# A minibinder for an Immunity protein 35 domain-containing protein

The target is an Immunity protein 35 domain-containing protein from a Pseudonocardiaceae bacterium, possibly a single domain of the full protein.

Target sequence: MNLHVLDETLRRLGIPTTLVSLGSGVDSAWCVVPADSGSWEVYWLSQGTTYSHVVLDDEPTACYCLLGKLVYDQVLAGEFELPG

Starting minibinder, 67 residues: MSEALRVFAAVLEPIVESSNERLAERFEYLAKKFERYAEEDGGDEELRAMARILRRTARRIRRRLRA

Computed backbone of the complex, before any changes:
Amino acid sequence: MNLHVLDETLRRLGIPTTLVSLGSGVDSAWCVVPADSGSWEVYWLSQGTTYSHVVLDDEPTACYCLLGKLVYDQVLAGEFELPG
Amino acid sequence: MSEALRVFAAVLEPIVESSNERLAERFEYLAKKFERYAEEDGGDEELRAMARILRRTARRIRRRLRA
């Protein structure tokens, strides 16, 4: 898993990429950003404040972390239609 | 299960505590989408592993609702 594969996966799932910033910090988005140390950061950014901020050891781990957070939010919001 | 997949599972864990039957249904629906995509990609094992995590999450929600 890398940023390119993550982007493709999100599009296949129908998760809006307007809520996601891959590689940089963007306001009102879930961000996954490489750090200078070689680690990776995942957070929600709003009005200059980061939320749910975590630091992960590598790119695959950060990608799966962000994917999990996006799935969590989409399930809560009811974005996946239910049969019946 | 890889360390990265364990992170995916861990991020979803808190939803079990506050969940309801609608959330379980949504996780099952999403698991089916991941299984379909895994088959289209020639049996992508990571997508199948994520689908298993999503189904397990749904089962755990339902067990908690019955407890």
């Amino acid at each position: 898993m890398n940023l390119h594969v993550l982007d493709e996966t999100l599009r296949r799932l129908g998760i809006p990429t307007t809520l996601v910033s891959l590689g940089s910090g963007v306001d009102s988005a879930w961000c996954v950003v490489p750090a200078d140390s070689g680690s990776w950061e995942v957070y929600w950014l709003s009005q200059g404040t980061t939320y749910s901020h975590v630091v992960l050891d590598d790119e695959p781990t950060a990608c799966y972390c962000l994917l999990g957070k996006l799935v969590y939010d989409q399930v809560l919001a009811g974005e996946f239609e239910l049969p019946g | 299960m890889s360390e990265a997949l364990r992170v995916f599972a861990a991020v979803l864990e808190p939803i079990v505590e506050s969940s309801n039957e609608r959330l379980a249904e949504r996780f099952e629906y999403l698991a089916k989408k991941f299984e379909r995509y895994a088959e289209e990609d020639g049996g992508d094992e990571e997508l199948r592993a994520m689908a298993r995590i999503l189904r397990r999450t749904a089962r755990r929600i339902r067990r908690r609702l019955r407890a």

The site is mostly helical, taking in target residues from Pro60 to Ala77, the loop that follows, and a separate patch around Arg12 and Leu13. Three binder helices reach this surface. All structures and binding outcomes here are in silico predictions from a model of the interface, not measurements. Each step makes one or more substitutions in the template, the best design so far.

## The Tyr64 to Leu76 face

Step 1 makes F8Y in binder helix 1, where Phe8 rests against target Tyr64, Leu67 and Gly68. With this substitution, binding is predicted to fall sharply. Tyr8 touches the same residues, so the contacts alone do not explain the loss. Burying a hydroxyl in this largely nonpolar spot may be costly.

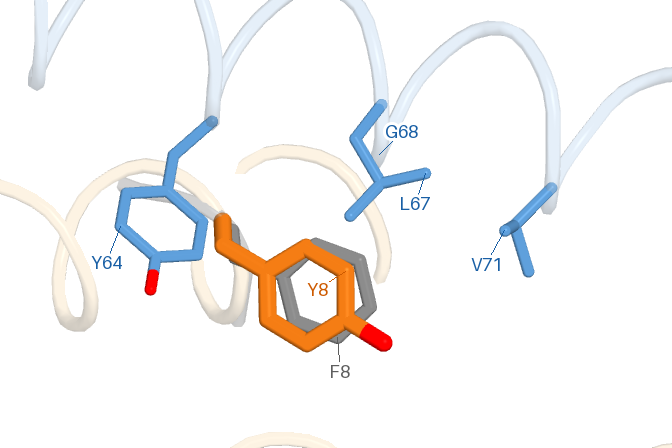
F8Y beside target Tyr64, Leu67, Gly68 and Val71, with the old side chain gray, the new one orange and target residues blue. Each close-up shows one of several predicted models, with close polar atoms joined by dashes; the discussion ignores those that don't recur across predictions.

Step 2 combines I15Y, R26Q and Y37S. Binder Ile15 touches target Tyr72 and Leu76, while Arg26 and Tyr37 hydrogen-bond to the target backbone at Val75 and Arg12, respectively. For predicted binding, the set is strongly detrimental. Tyr15 loses Leu76, Gln26 reaches target Leu82 but lacks the hydrogen bond, and Ser37 has a backbone hydrogen bond to Arg12 without the ring's packing. Any of these losses could contribute.

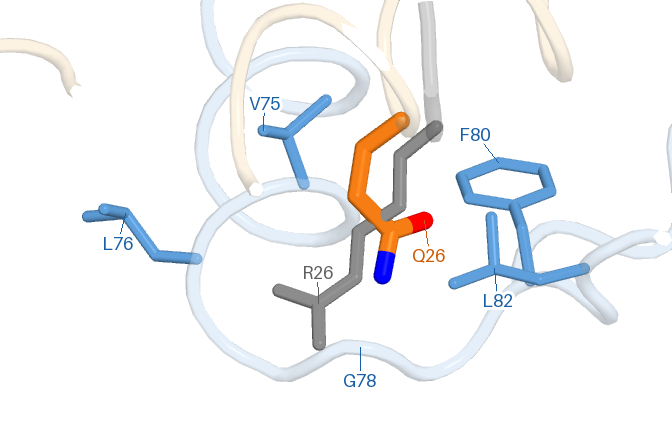
R26Q with target Val75, Gly78 and Leu82.

Step 3 makes L23Q in binder helix 2, where Leu23 lies against target Val75 and Leu76. The variant's affinity is estimated to be higher than the template's, and it becomes the new template. Gln23 keeps only the Val75 contact, and binder Arg26 loses its hydrogen bond, so the contacts offer no clear reason for the gain. A polar amide may suit this edge of the site better than leucine.

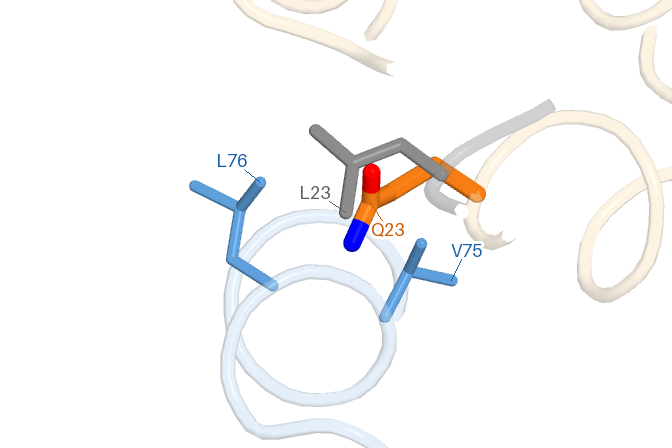
L23Q next to target Val75 and Leu76.

Step 4 brings together V7I, I15M and D41N. Binder Val7 touches target Thr61 and Cys65, Ile15 now meets target Tyr72, Val75 and Leu76, and Asp41 forms a salt bridge with target Arg12. Modelled binding drops steeply. Ile7 keeps its partners, Met15 loses Leu76, and Asn41 only grazes Arg12. Losing the charge pair is a plausible cause, though it is not isolated.

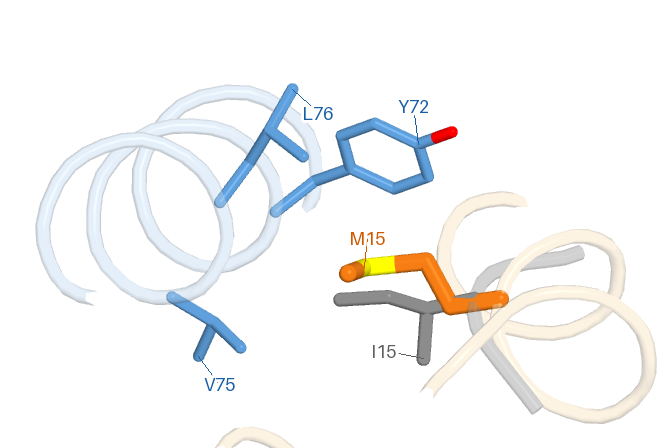
I15M against target Tyr72, Val75 and Leu76.

Step 5 applies A4W, V7H and F27W. Binder Ala4 sits against target Pro60, Thr61 and Tyr64, Val7 against Thr61 and Cys65, and Phe27 against Val75. The combination is computed to be highly detrimental to binding. The variant cannot be placed reliably on the target. All three side chains grow, so crowding is possible, particularly where tryptophan replaces alanine.

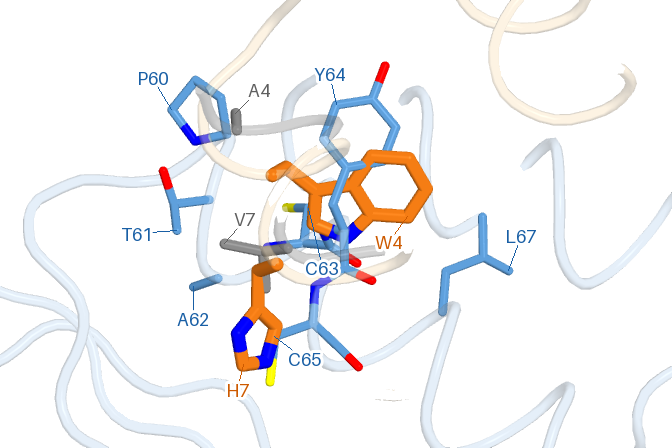
A4W and V7H near target Pro60, Thr61, Tyr64 and Cys65, with the variant laid onto the template's pose.

Step 6 makes F8M, replacing the binder ring that lies over target Tyr64, Leu67 and Gly68. Estimated affinity is far below the template's. Met8 keeps Tyr64 and Leu67 but loses Gly68, and binder Tyr37 slips off target Leu13. Glycine leaves a shallow hollow on a helix, which a flat ring probably covers better than a flexible chain.

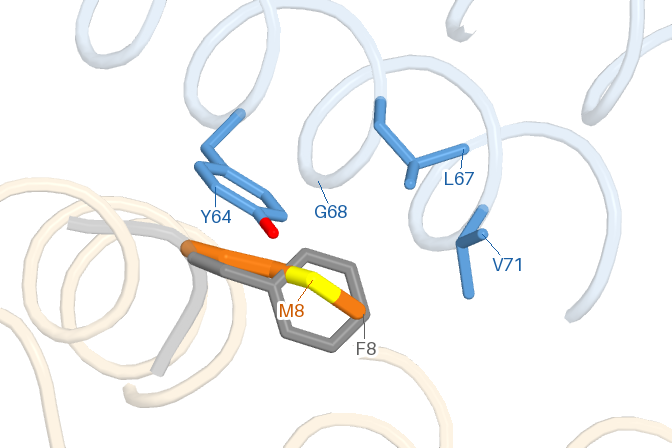
F8M with target Tyr64, Leu67, Gly68 and Val71.

Step 7 combines V7H, I15Y and F34W. Binder Val7 contacts target Thr61 and Cys65, Ile15 the patch of Tyr72, Val75 and Leu76, and Phe34 target Thr9 and Leu13. Binding is expected to go down a long way. His7 loses Cys65, Tyr15 retains only Tyr72, adding a backbone hydrogen bond to it, and Trp34 trades Thr9 for target Val71. Other contacts shift too, suggesting that the bulkier residues change how the helices sit.

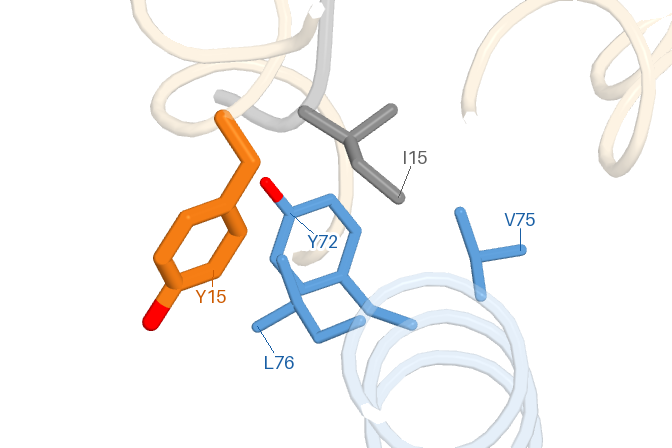
I15Y beside target Tyr72, Val75 and Leu76.

## The flanks at Arg12, Tyr64 and Phe80

Step 8 makes E40S in binder helix 2, where Glu40 forms a salt bridge with target Arg12. For modelled binding, it is severely detrimental. Ser40 has no lasting contact with the target, and binder Tyr37 loses target Leu13. A short, neutral serine presumably lacks both the reach and the charge to hold the arginine.

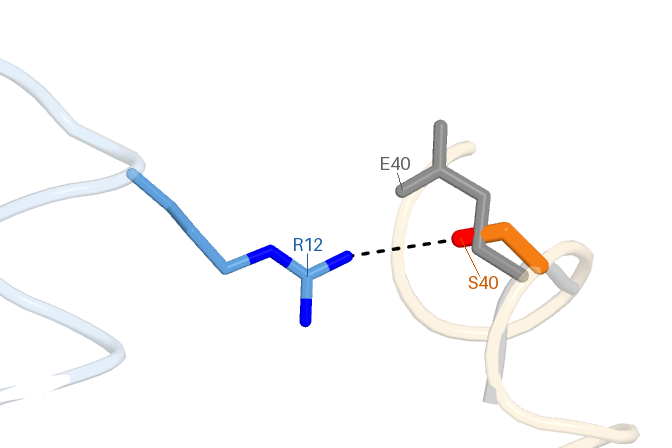
E40S and target Arg12.

Step 9 makes E46L in binder helix 3, where Glu46 hydrogen-bonds to target Tyr64. The variant's predicted affinity is much lower than the template's. No dependable bound arrangement emerges, leaving its contacts unknown. Leucine's side chain cannot accept a hydrogen bond, which suggests that this polar link helps position the binder.

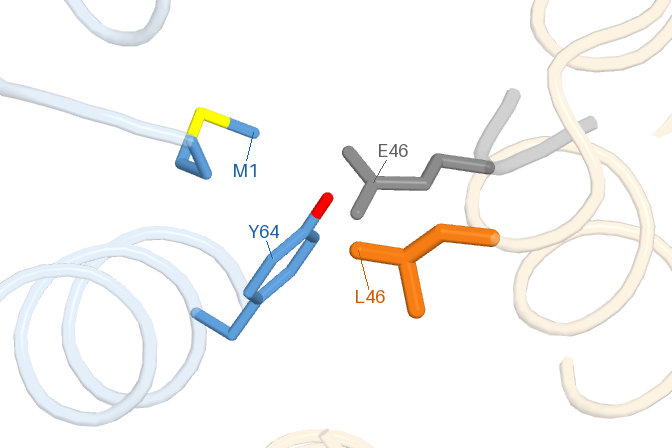
E46L with target Met1 and Tyr64.

Step 10 makes L30Y in binder helix 2, where Leu30 touches Phe80 in the target's loop. Computed binding falls markedly. Tyr30 leaves Phe80 for target Leu13, Val71, Gln74 and Val75, while binder Leu12 loses Val71 and binder Ala4 loses target Pro60. The ring may gain its contacts at the expense of helix 1.

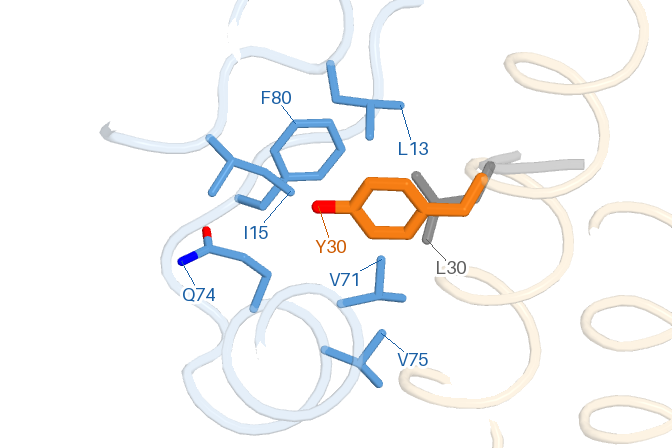
L30Y among target Leu13, Val71, Gln74, Val75 and Phe80.

Step 11 joins A4G, K33Q and Y37K. Binder Ala4 meets target Pro60, Thr61 and Tyr64. Binder Lys33 brushes target Arg12 and Leu13, while Tyr37 lies against both and hydrogen-bonds to the Arg12 backbone. The set is predicted to be detrimental to binding. Gly4 and Gln33 make only faint contact, and Lys37 loses the hydrogen bond and brings a positive charge close to Arg12. Repulsion and thinner packing are both plausible causes.

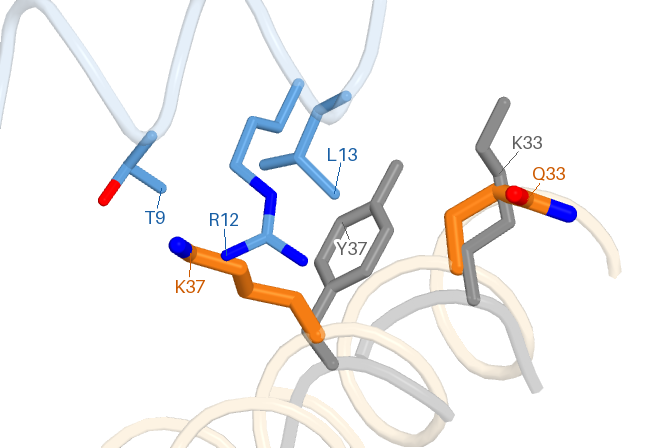
Y37K and K33Q near target Thr9, Arg12 and Leu13.

## The central helix and its borders

Step 12 makes P14E in binder helix 1, where Pro14 just skims target Tyr72. Affinity is estimated to be close to the template's, and the substitution is not carried forward. Glu14 lightly touches target Lys69 and Tyr72 without forming a salt bridge, so the position is probably too peripheral for this change to matter.

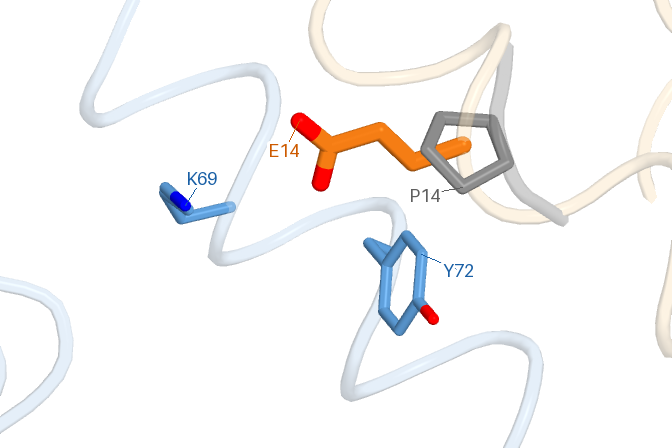
P14E beside target Lys69 and Tyr72.

Step 13 makes F34Y, where binder Phe34 nestles against target Thr9 and Leu13. With the added hydroxyl, predicted binding declines steeply. Tyr34 keeps Leu13 but loses Thr9, as Trp34 does in step 7. The space may fit a plain phenyl ring with little to spare.

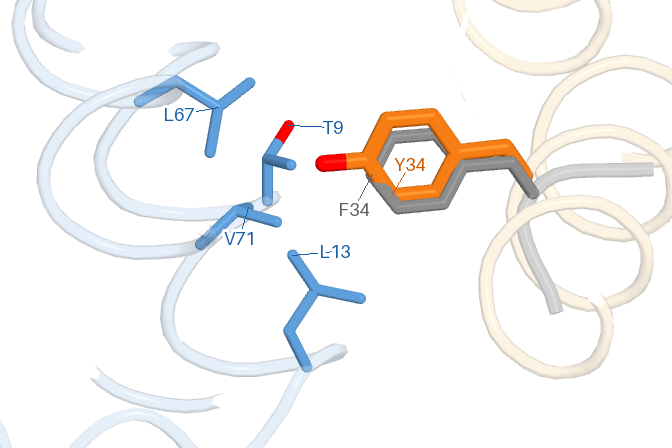
F34Y with target Thr9, Leu13, Leu67 and Val71.

Step 14 combines L12F, L30F and E40I. Binder Leu12 contacts target Gly68, Val71 and Tyr72, Leu30 touches target Phe80, and Glu40 pairs with target Arg12. For computed binding, the combination is detrimental. Phe12 keeps its partners, Phe30 adds target Val71, Gln74 and Val75, and Ile40 loses the salt bridge. The drop is smaller than with E40S alone, so the added packing may partly compensate.

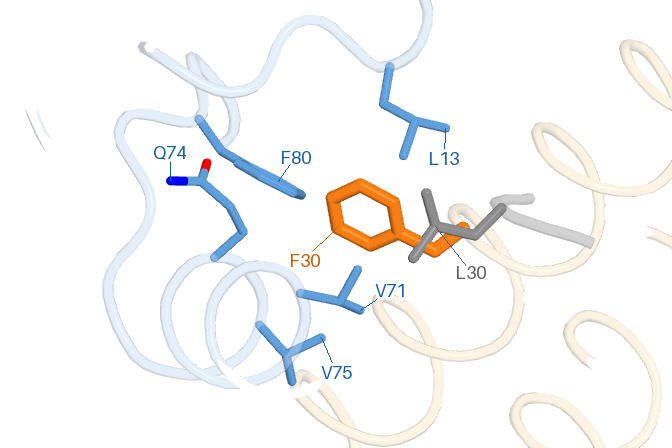
L30F among target Val71, Gln74, Val75 and Phe80.

Step 15 makes F8H, at the binder position facing target Tyr64, Leu67 and Gly68. The estimated affinity lies far beneath the template's. The variant's placement is too uncertain to read contacts from. Histidine is smaller and more polar than phenylalanine and, like tyrosine, may bring polar atoms to a surface that favors hydrocarbon.

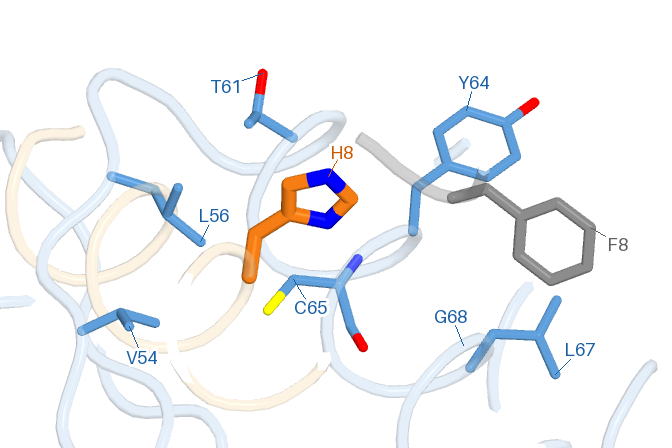
F8H near target Tyr64, Leu67 and Gly68, with the variant laid onto the template's pose.

Step 16 applies I15L, Y29I and M50L. Binder Ile15 touches target Tyr72, Val75 and Leu76, Tyr29 lies on the target loop at Phe80, Leu82 and Pro83, and Met50 meets target Tyr64 and Leu67. Binding is predicted to go up, and all three enter the template. Leu15 keeps Tyr72 and Val75, Leu50 keeps both partners, and Ile29 lets go of the loop. Binder Phe8 gains target Val71 and Arg26 regains its hydrogen bond to Val75, although Leu12 loses target Gly68. The binder may sit better on the central helix, but no single substitution can be credited.

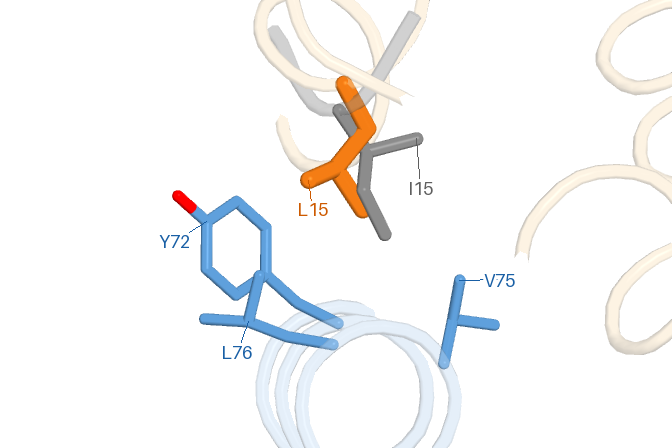
I15L against target Tyr72, Val75 and Leu76.

## The whole interface

The best design carries I15L, L23Q, Y29I and M50L. Its predicted binding is far better than the starting design's, and its interface is modelled with confidence.

Final sequence: MSEALRVFAAVLEPLVESSNERQAERFEILAKKFERYAEEDGGDEELRALARILRRTARRIRRRLRA

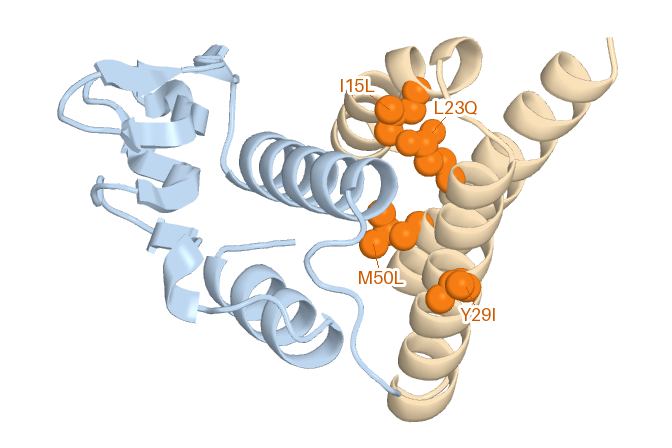
The final complex, with the target pale blue, the binder pale orange and side chains that differ from the start as orange spheres.

The predictions favor a closely fitted, nonpolar face along the target's central helix. Binder Phe8 covers target Tyr64, Leu67, Gly68 and Val71, and tyrosine, methionine and histidine all fare much worse there. Around it, the best design uses aliphatic residues, including Ala4, Val7, Val11, Leu12, Leu15 and Leu50. Binder position 34 also favors phenylalanine, against target Thr9 and Leu13.

At the margins, the predictions favor specific polar partners: binder Glu40 for target Arg12, Glu46 for target Tyr64, and Gln23, which in the final model hydrogen-bonds to the backbone of target Leu76. Binder Tyr37 and Asp41 also hold Arg12, and Arg26 bonds to the target's Val75 backbone, though their value is inferred only from combined substitutions. The loop contacts of binder Tyr29 appear dispensable in the final combination.

The predictions disfavor tyrosine at binder positions 8, 30 and 34 and loss of the acids at 40 and 46. Less certainly, they disfavor bulky rings at 4, 7 and 15 and a positive charge beside target Arg12. Extra contacts alone do not improve predicted binding, which seems to depend more on matching shape and polarity.